Designing a minibinder for a SUKH-3 domain-containing protein

The target is a SUKH-3 domain-containing protein from Actinomycetes, possibly one domain of a longer chain. The binder has 81 residues.

Target sequence: MRGPWRMRFAEAGLIMHEAAERFLAEFGGLYVNVHGPGISVARTPFEFDPELLIGEEDRFTAWSEEIGRHIFPLGELDEGRHDLGIDEFSEIYLVDRWAATFGRMPQAMENLVLGVKPRRLTG

Starting binder: MKEKLKIKLPKNALIKLKLINGGETVEVSTKKAPKDPEKKIKTMLKLFPPTTAPVEILVGDITLYAEYNEEKGIYEVKGEY

Co-folded model of the target and the binder:
Amino acid sequence: MRGPWRMRFAEAGLIMHEAAERFLAEFGGLYVNVHGPGISVARTPFEFDPELLIGEEDRFTAWSEEIGRHIFPLGELDEGRHDLGIDEFSEIYLVDRWAATFGRMPQAMENLVLGVKPRRLTG
Amino acid sequence: MKEKLKIKLPKNALIKLKLINGGETVEVSTKKAPKDPEKKIKTMLKLFPPTTAPVEILVGDITLYAEYNEEKGIYEVKGEY
Repeated sequence: MRGPWRMRFAEAGLIMHEAAERFLAEFGGLYVNVHGPGISVARTPFEFDPELLIGEEDRFTAWSEEIGRHIFPLGELDEGRHDLGIDEFSEIYLVDRWAATFGRMPQAMENLVLGVKPRRLTG
Repeated sequence: MKEKLKIKLPKNALIKLKLINGGETVEVSTKKAPKDPEKKIKTMLKLFPPTTAPVEILVGDITLYAEYNEEKGIYEVKGEY
């Protein structure tokens, strides 16, 4: 799962670290169309394709700096309403004008699939 | 998911998986053809808890059905259509 987006992100200071590489090798290109009630929030579709986030680089570099992690773009949640990212410790984030964590892999994937509300990081 | 997915699958084929999860029919699909379709199917099946209803797996023009074997704790492919 590689494409021209890897170079564009690197030019913006978003280096594809080993955790991102492993995640995308396994889950890249998947569209997961879940619906209905979740454990604590409704389940919504999500998709892993960093190409979708070309043009969003500043959002990721800003949150990486704020949180103190290297958050690499992964894809989209809820039909593009939120961005998804992964840090060097395999922690998965919702990234928007605010940020939240789904926790580390593999638990983060379960939380996305089963509808667990991510923990907000503002503060 | 174990040895029961050892079948020859077409290369350069998109994959779509349909199953019952939480009372709903849900779908997982690939947007690009995977290099290793058997491995990708295992990844897709692992996203969900086991289901008692058959799982439909489309690989290009081939339709497979898998059923969870509760005794062995794995999915087994029933056939090809």

The site includes a target strand running from Gly29 to His35, helical residues such as Glu26, Phe27, Met109 and Val113, and the charged Arg43, Glu47 and Asp49. The starting binder pairs its second strand with the target strand and lays its first helix alongside. All structures and binding effects here are computed predictions, not measurements. Each mutant is made from, and compared with, the best design so far.

The modeled complex suggests that S29K tightens binding. Binder strand residue 29 keeps its backbone hydrogen bonding with target Tyr31, and the longer lysine now also lies against that residue. Elsewhere, binder Glu24 gains a salt bridge to target Arg43, while binder Asn21 loses a hydrogen bond to it and some packing disappears, so the benefit may not be local. This mutant becomes the best design so far.

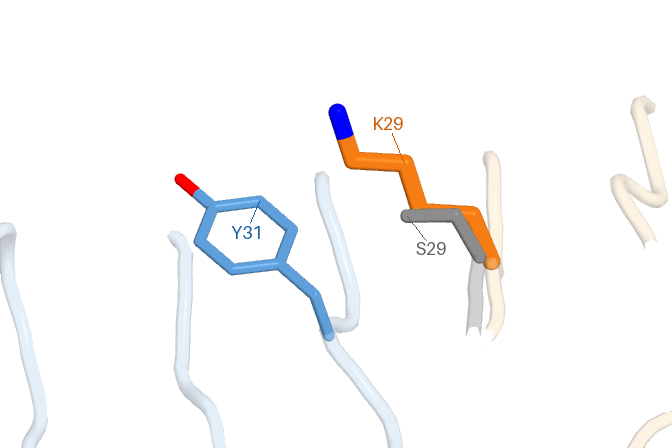
S29K beside target Tyr31, with the old side chain gray, the new one orange and target residues blue. Throughout, dashed lines are the polar contacts of just the one model drawn; the text counts only contacts that most of the models share.

The L47A variant is predicted to bind far worse. Leu47, on the binder helix, packs against target Met109, and with alanine no reliable bound arrangement emerges. A methyl group is probably too short to cover this hydrophobic surface.

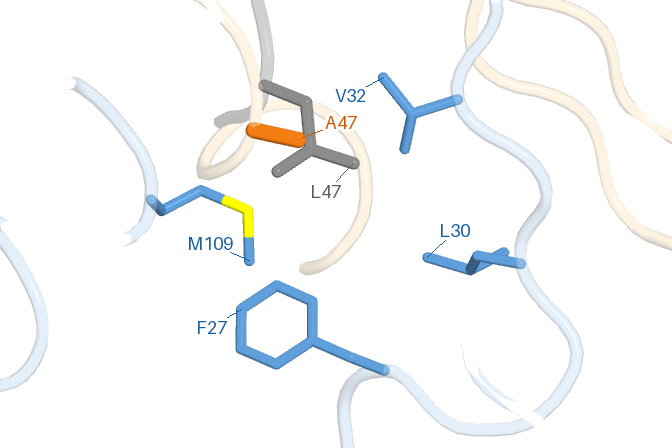
L47A with target Phe27, Leu30, Val32 and Met109.

The T30Q/K32G/L47D form is expected to grip far less tightly, and its placement is uncertain. Beforehand, binder Thr30 only grazes the target and Lys32 has no lasting contact. A carboxylate replacing Leu47 beside target Met109 is the likeliest cause, though the three mutations are not separated.

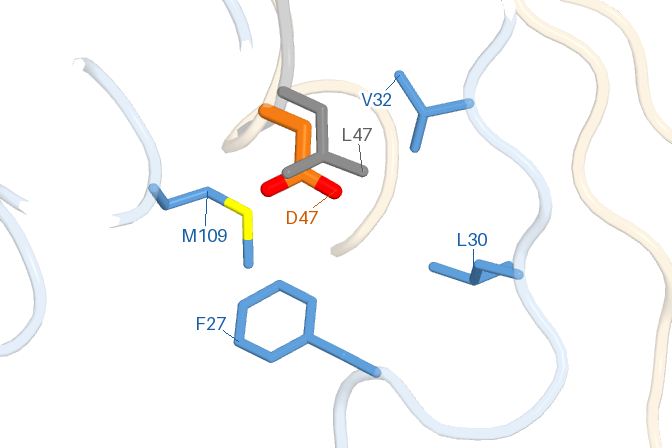
L47D, laid onto the earlier design's pose, with target Phe27, Leu30, Val32 and Met109.

Mutant M44D is classed as strongly affinity-reducing in the prediction. Met44 of the binder helix rests on target Leu30, whereas the aspartate version has no dependable docked structure. A short, charged side chain would give up that packing and be costly to remove from water.

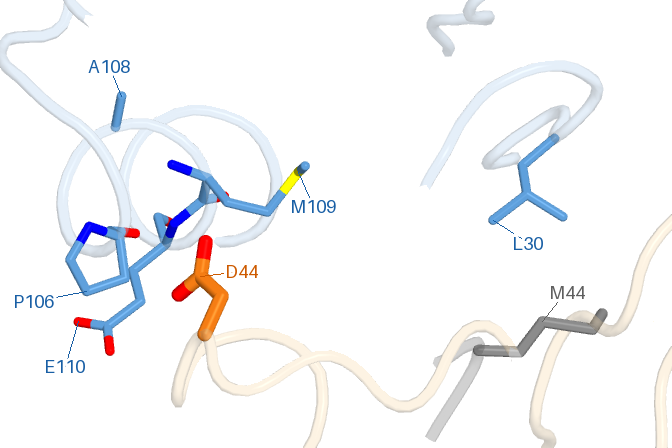
M44D, laid onto the earlier design's pose, with target residues including Leu30 and Met109.

The model suggests that E27D leaves binding about unchanged. This binder strand position keeps its backbone pairing with target Asn33, and aspartate adds a hydrogen bond and packing there. Binder Thr25 also pairs with target His35. The extra contacts bring no clear advantage, and Glu27 stays.

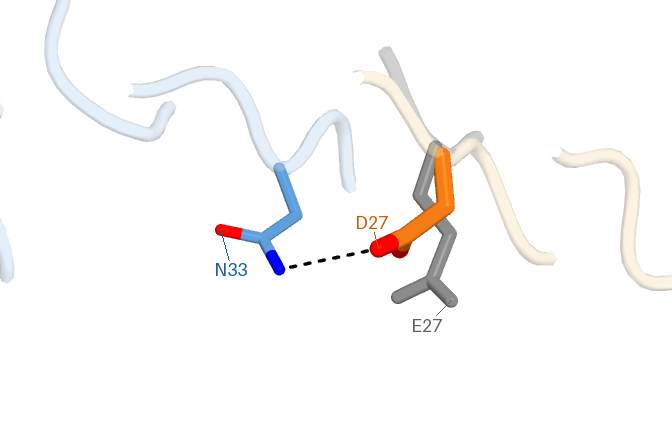
E27D beside target Asn33.

The E27D/K31A/K32R variant is predicted to bind much more weakly, with no trustworthy placement. E27D alone is tolerated, and binder Lys32 has no stable contact. Suspicion falls on the loss of binder loop residue Lys31, whose positive charge engages target Glu47 and Asp49, although an effect of the new arginine cannot be excluded.

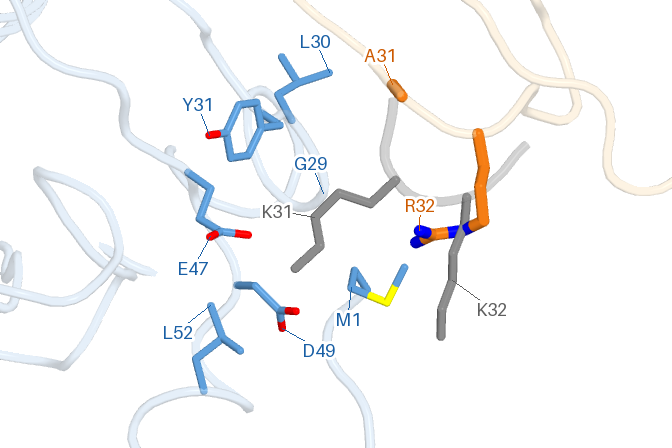
K31A/K32R, laid onto the earlier design's pose, with target residues including Met1, Glu47 and Asp49.

The M44T form has a far weaker predicted grip and cannot be positioned with confidence. Threonine is uncharged, so charge alone seems not to explain the sensitivity of binder position 44. Both replacements are shorter and more polar than methionine, suggesting that target Leu30 needs a long, nonpolar partner.

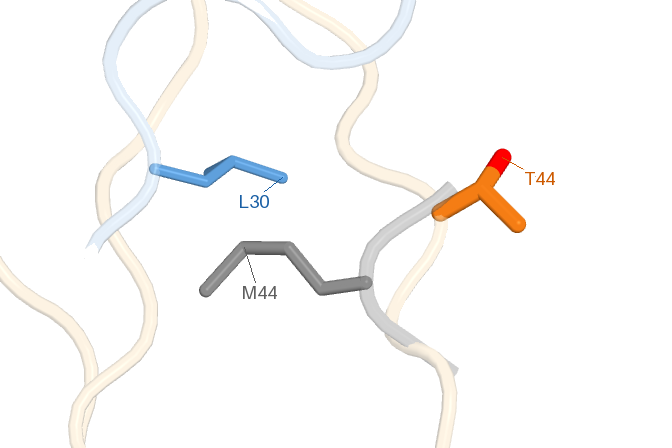
M44T, laid onto the earlier design's pose, with target Leu30.

Mutant K32Y/K40H/L47Y falls in the strongly affinity-reducing class by calculation. Binder Tyr32 reaches target Gly28 and Gly29, and binder Tyr47 touches target Phe27 and Pro106 as well as Met109. However, His40 lacks the hydrogen bond that binder Lys40 makes to the backbone of target Glu26, and binder Lys46 loses its salt bridge to the same residue. Added aromatic packing may not repay these polar losses, but no single mutation can be blamed.

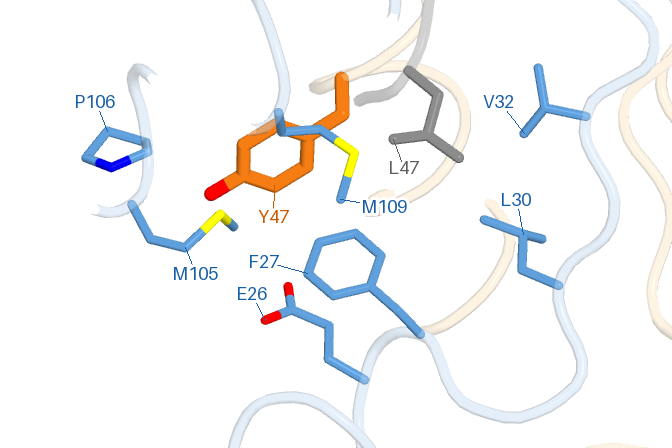
L47Y among target residues including Phe27, Pro106 and Met109.

The modeled complex indicates that T43I loosens binding greatly. Like threonine, isoleucine at this binder helix position packs against target Glu26 and Phe27. Binder Lys31 gains contact with target Tyr31 but loses its salt bridge to target Asp49. The extra bulk may shift the binder, though the contacts hardly account for so large a decline.

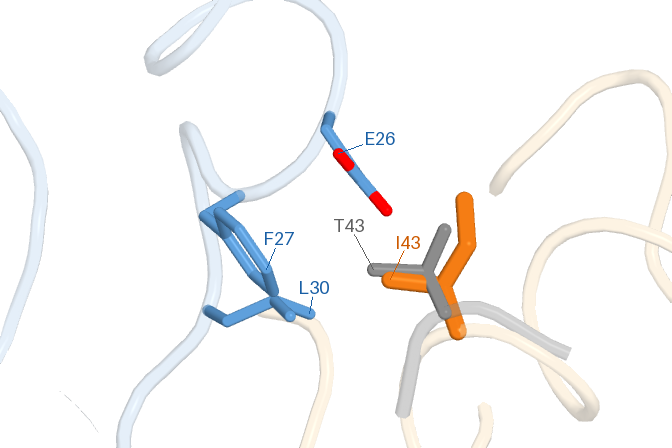
T43I with target Glu26, Phe27 and Leu30.

The D61N variant is expected to bind about as well. Neither side chain makes lasting contact with the target from this binder loop, which probably explains why removing the charge matters little. The mutation is not kept.

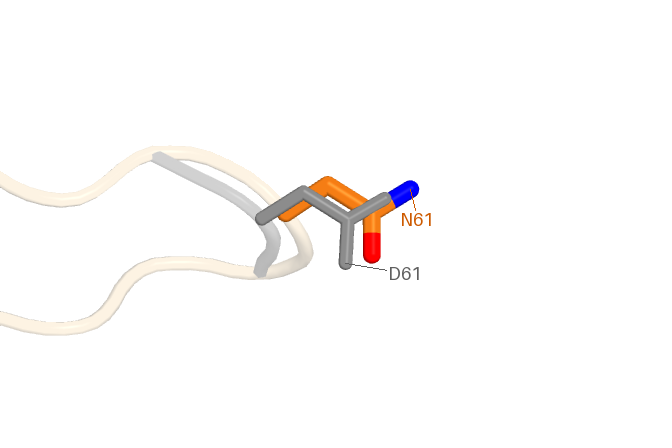
D61N, with no target residue close enough to be drawn.

The E24W form is predicted to grip less tightly. Binder loop residue Glu24 forms a salt bridge with target Arg43, while tryptophan only packs against it. Binder Pro49 gains contact with target Leu114, but binder Lys40 loses its hydrogen bond to target Glu26. An aromatic ring seems a poor substitute for the opposite charge.

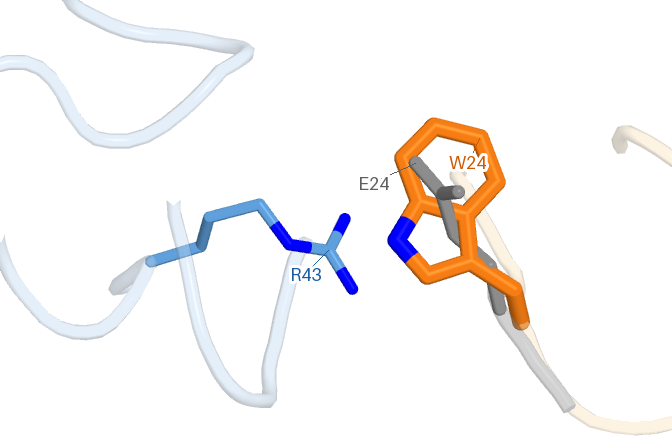
E24W beside target Arg43.

Mutant E24V is computed to be affinity-reducing. Valine scarcely reaches target Arg43, and the salt bridge is lost with no other change in contacts. With the tryptophan result, this points to the value of an acid at binder position 24.

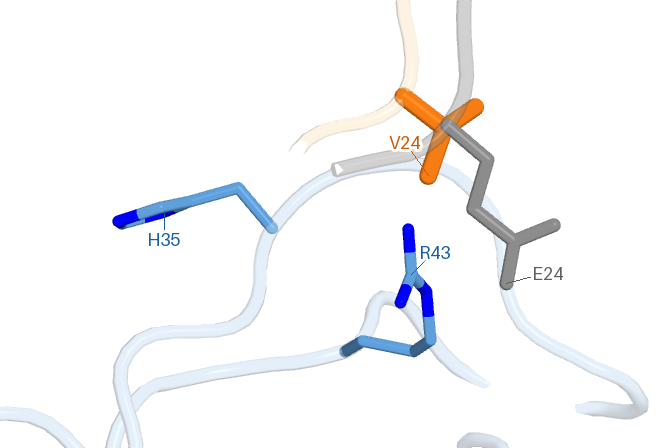
E24V with target His35 and Arg43.

Modeling suggests that V26Y/K29I/T43R weakens binding sharply. On the binder strand, Tyr26 adds target Val113 to the existing contact with Val34, and Ile29 still meets target Tyr31. The new helix arginine no longer packs on target Phe27. Despite some new packing elsewhere, binder Lys31 loses target Asp49 and binder Lys40 its bond to target Glu26. Crowding at position 26 or 43 is plausible but not isolated.

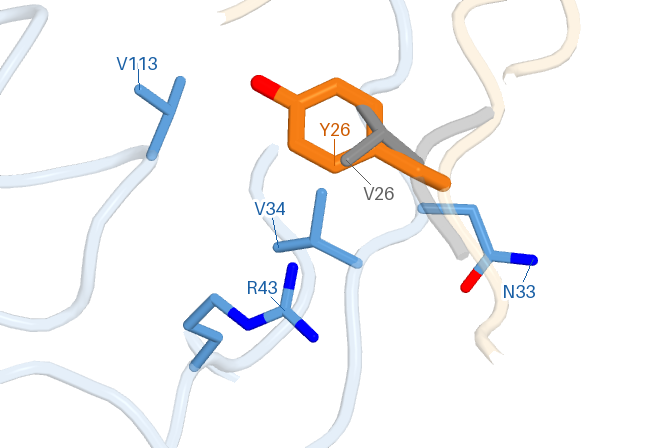
V26Y with target Asn33, Val34, Arg43 and Val113.

The G22P/K32E/G79A variant is predicted to bind better. Of these binder loop positions, 22 and 79 make no regular target contact before or after, and Glu32 merely brushes target Met1. Binder Thr25 gains backbone pairing with target His35, but that also appears with the neutral E27D. Replacing glycines may stiffen the binder, yet the contacts leave the gain unexplained. All three mutations are carried forward in the new best design so far.

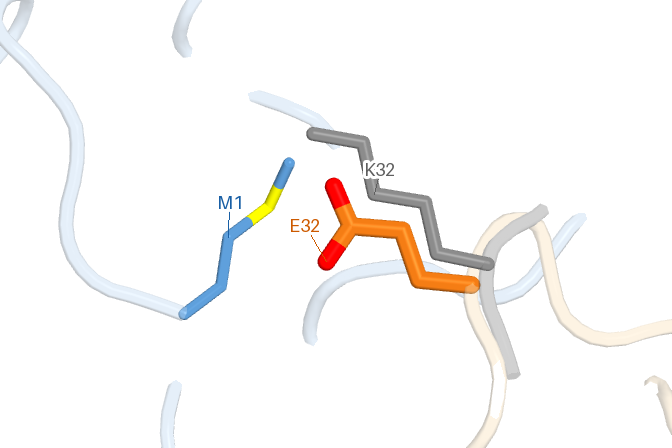
K32E near target Met1.

The T25S/V28I/T43A form is expected to grip about as tightly, and is not adopted. On the binder strand, Ser25 loses the pairing and packing that threonine has with target His35, while Ile28 packs on target Val32 as valine does. Binder Ala43 still meets target Glu26 and Phe27, and binder Lys40 gains a hydrogen bond to the backbone of target Gly28. A small residue at 43 appears acceptable, at least in this combination.

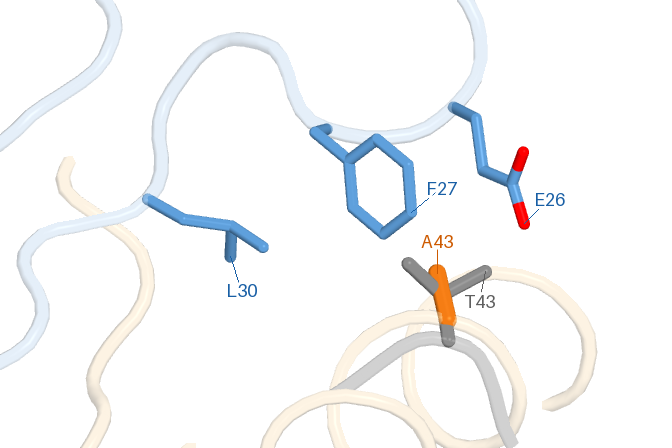
T43A with target Glu26, Phe27 and Leu30.

Mutant K29A is predicted to be roughly affinity-neutral. Alanine keeps the backbone pairing with target Tyr31 but gives up the packing. That packing therefore seems dispensable here and is a doubtful explanation for the S29K gain. Perhaps serine simply suits this binder position less well. Lys29 stays.

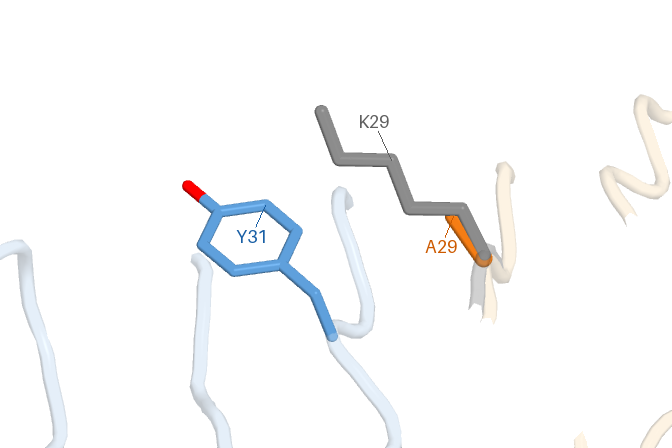
K29A beside target Tyr31.

The modeled complex suggests that E27H/K29L/T43M loosens binding greatly. Binder His27 and Leu29 preserve their predecessors' contacts with target Asn33 and Tyr31, but binder Met43 touches only target Glu26, losing Phe27. This fits the pattern of larger residues faring poorly at position 43, although the strand mutations may contribute.

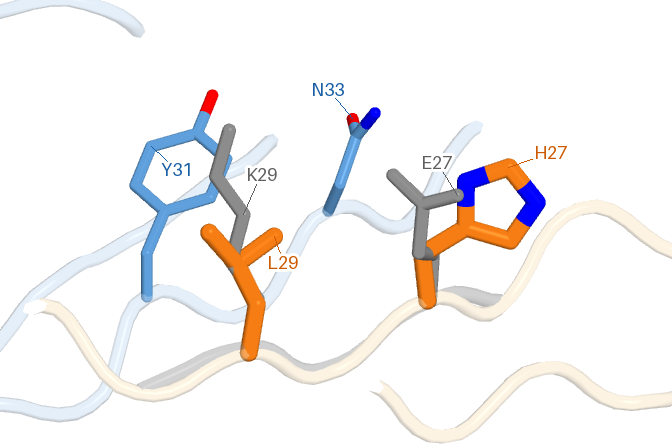
K29L and E27H with target Tyr31 and Asn33.

The best design overall is G22P/S29K/K32E/G79A. It is predicted to bind far better than the starting binder, with a confidently modeled interface.

Final binder: MKEKLKIKLPKNALIKLKLINPGETVEVKTKEAPKDPEKKIKTMLKLFPPTTAPVEILVGDITLYAEYNEEKGIYEVKAEY

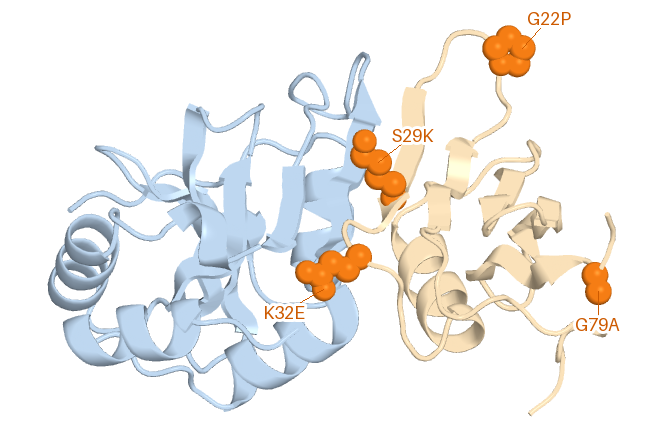
The final complex, with the target pale blue, the binder pale orange and side chains that differ from the start as orange spheres.

The predictions favor a binder that pairs backbone to backbone with the target strand, through binder residues 25, 27, 29 and 31 opposite His35, Asn33, Tyr31 and Gly29. Side-chain choice looks fairly free at binder positions 27 and 29, while Val26 and Val28 supply compact nonpolar packing against target Val34 and Val32. On the binder helix, they favor long hydrophobic side chains, with Met44 against target Leu30 and Leu47 against target Phe27 and Met109, beside a small residue at 43.

Around this core, the models favor an acid at binder position 24 for target Arg43. Less directly, they support binder Lys31 for target Glu47 and Asp49, and binder Lys40 and Lys46 for target Glu26. They disfavor short or polar residues at 44 and 47, added bulk at 43, and exchanging salt bridges for nonpolar contact.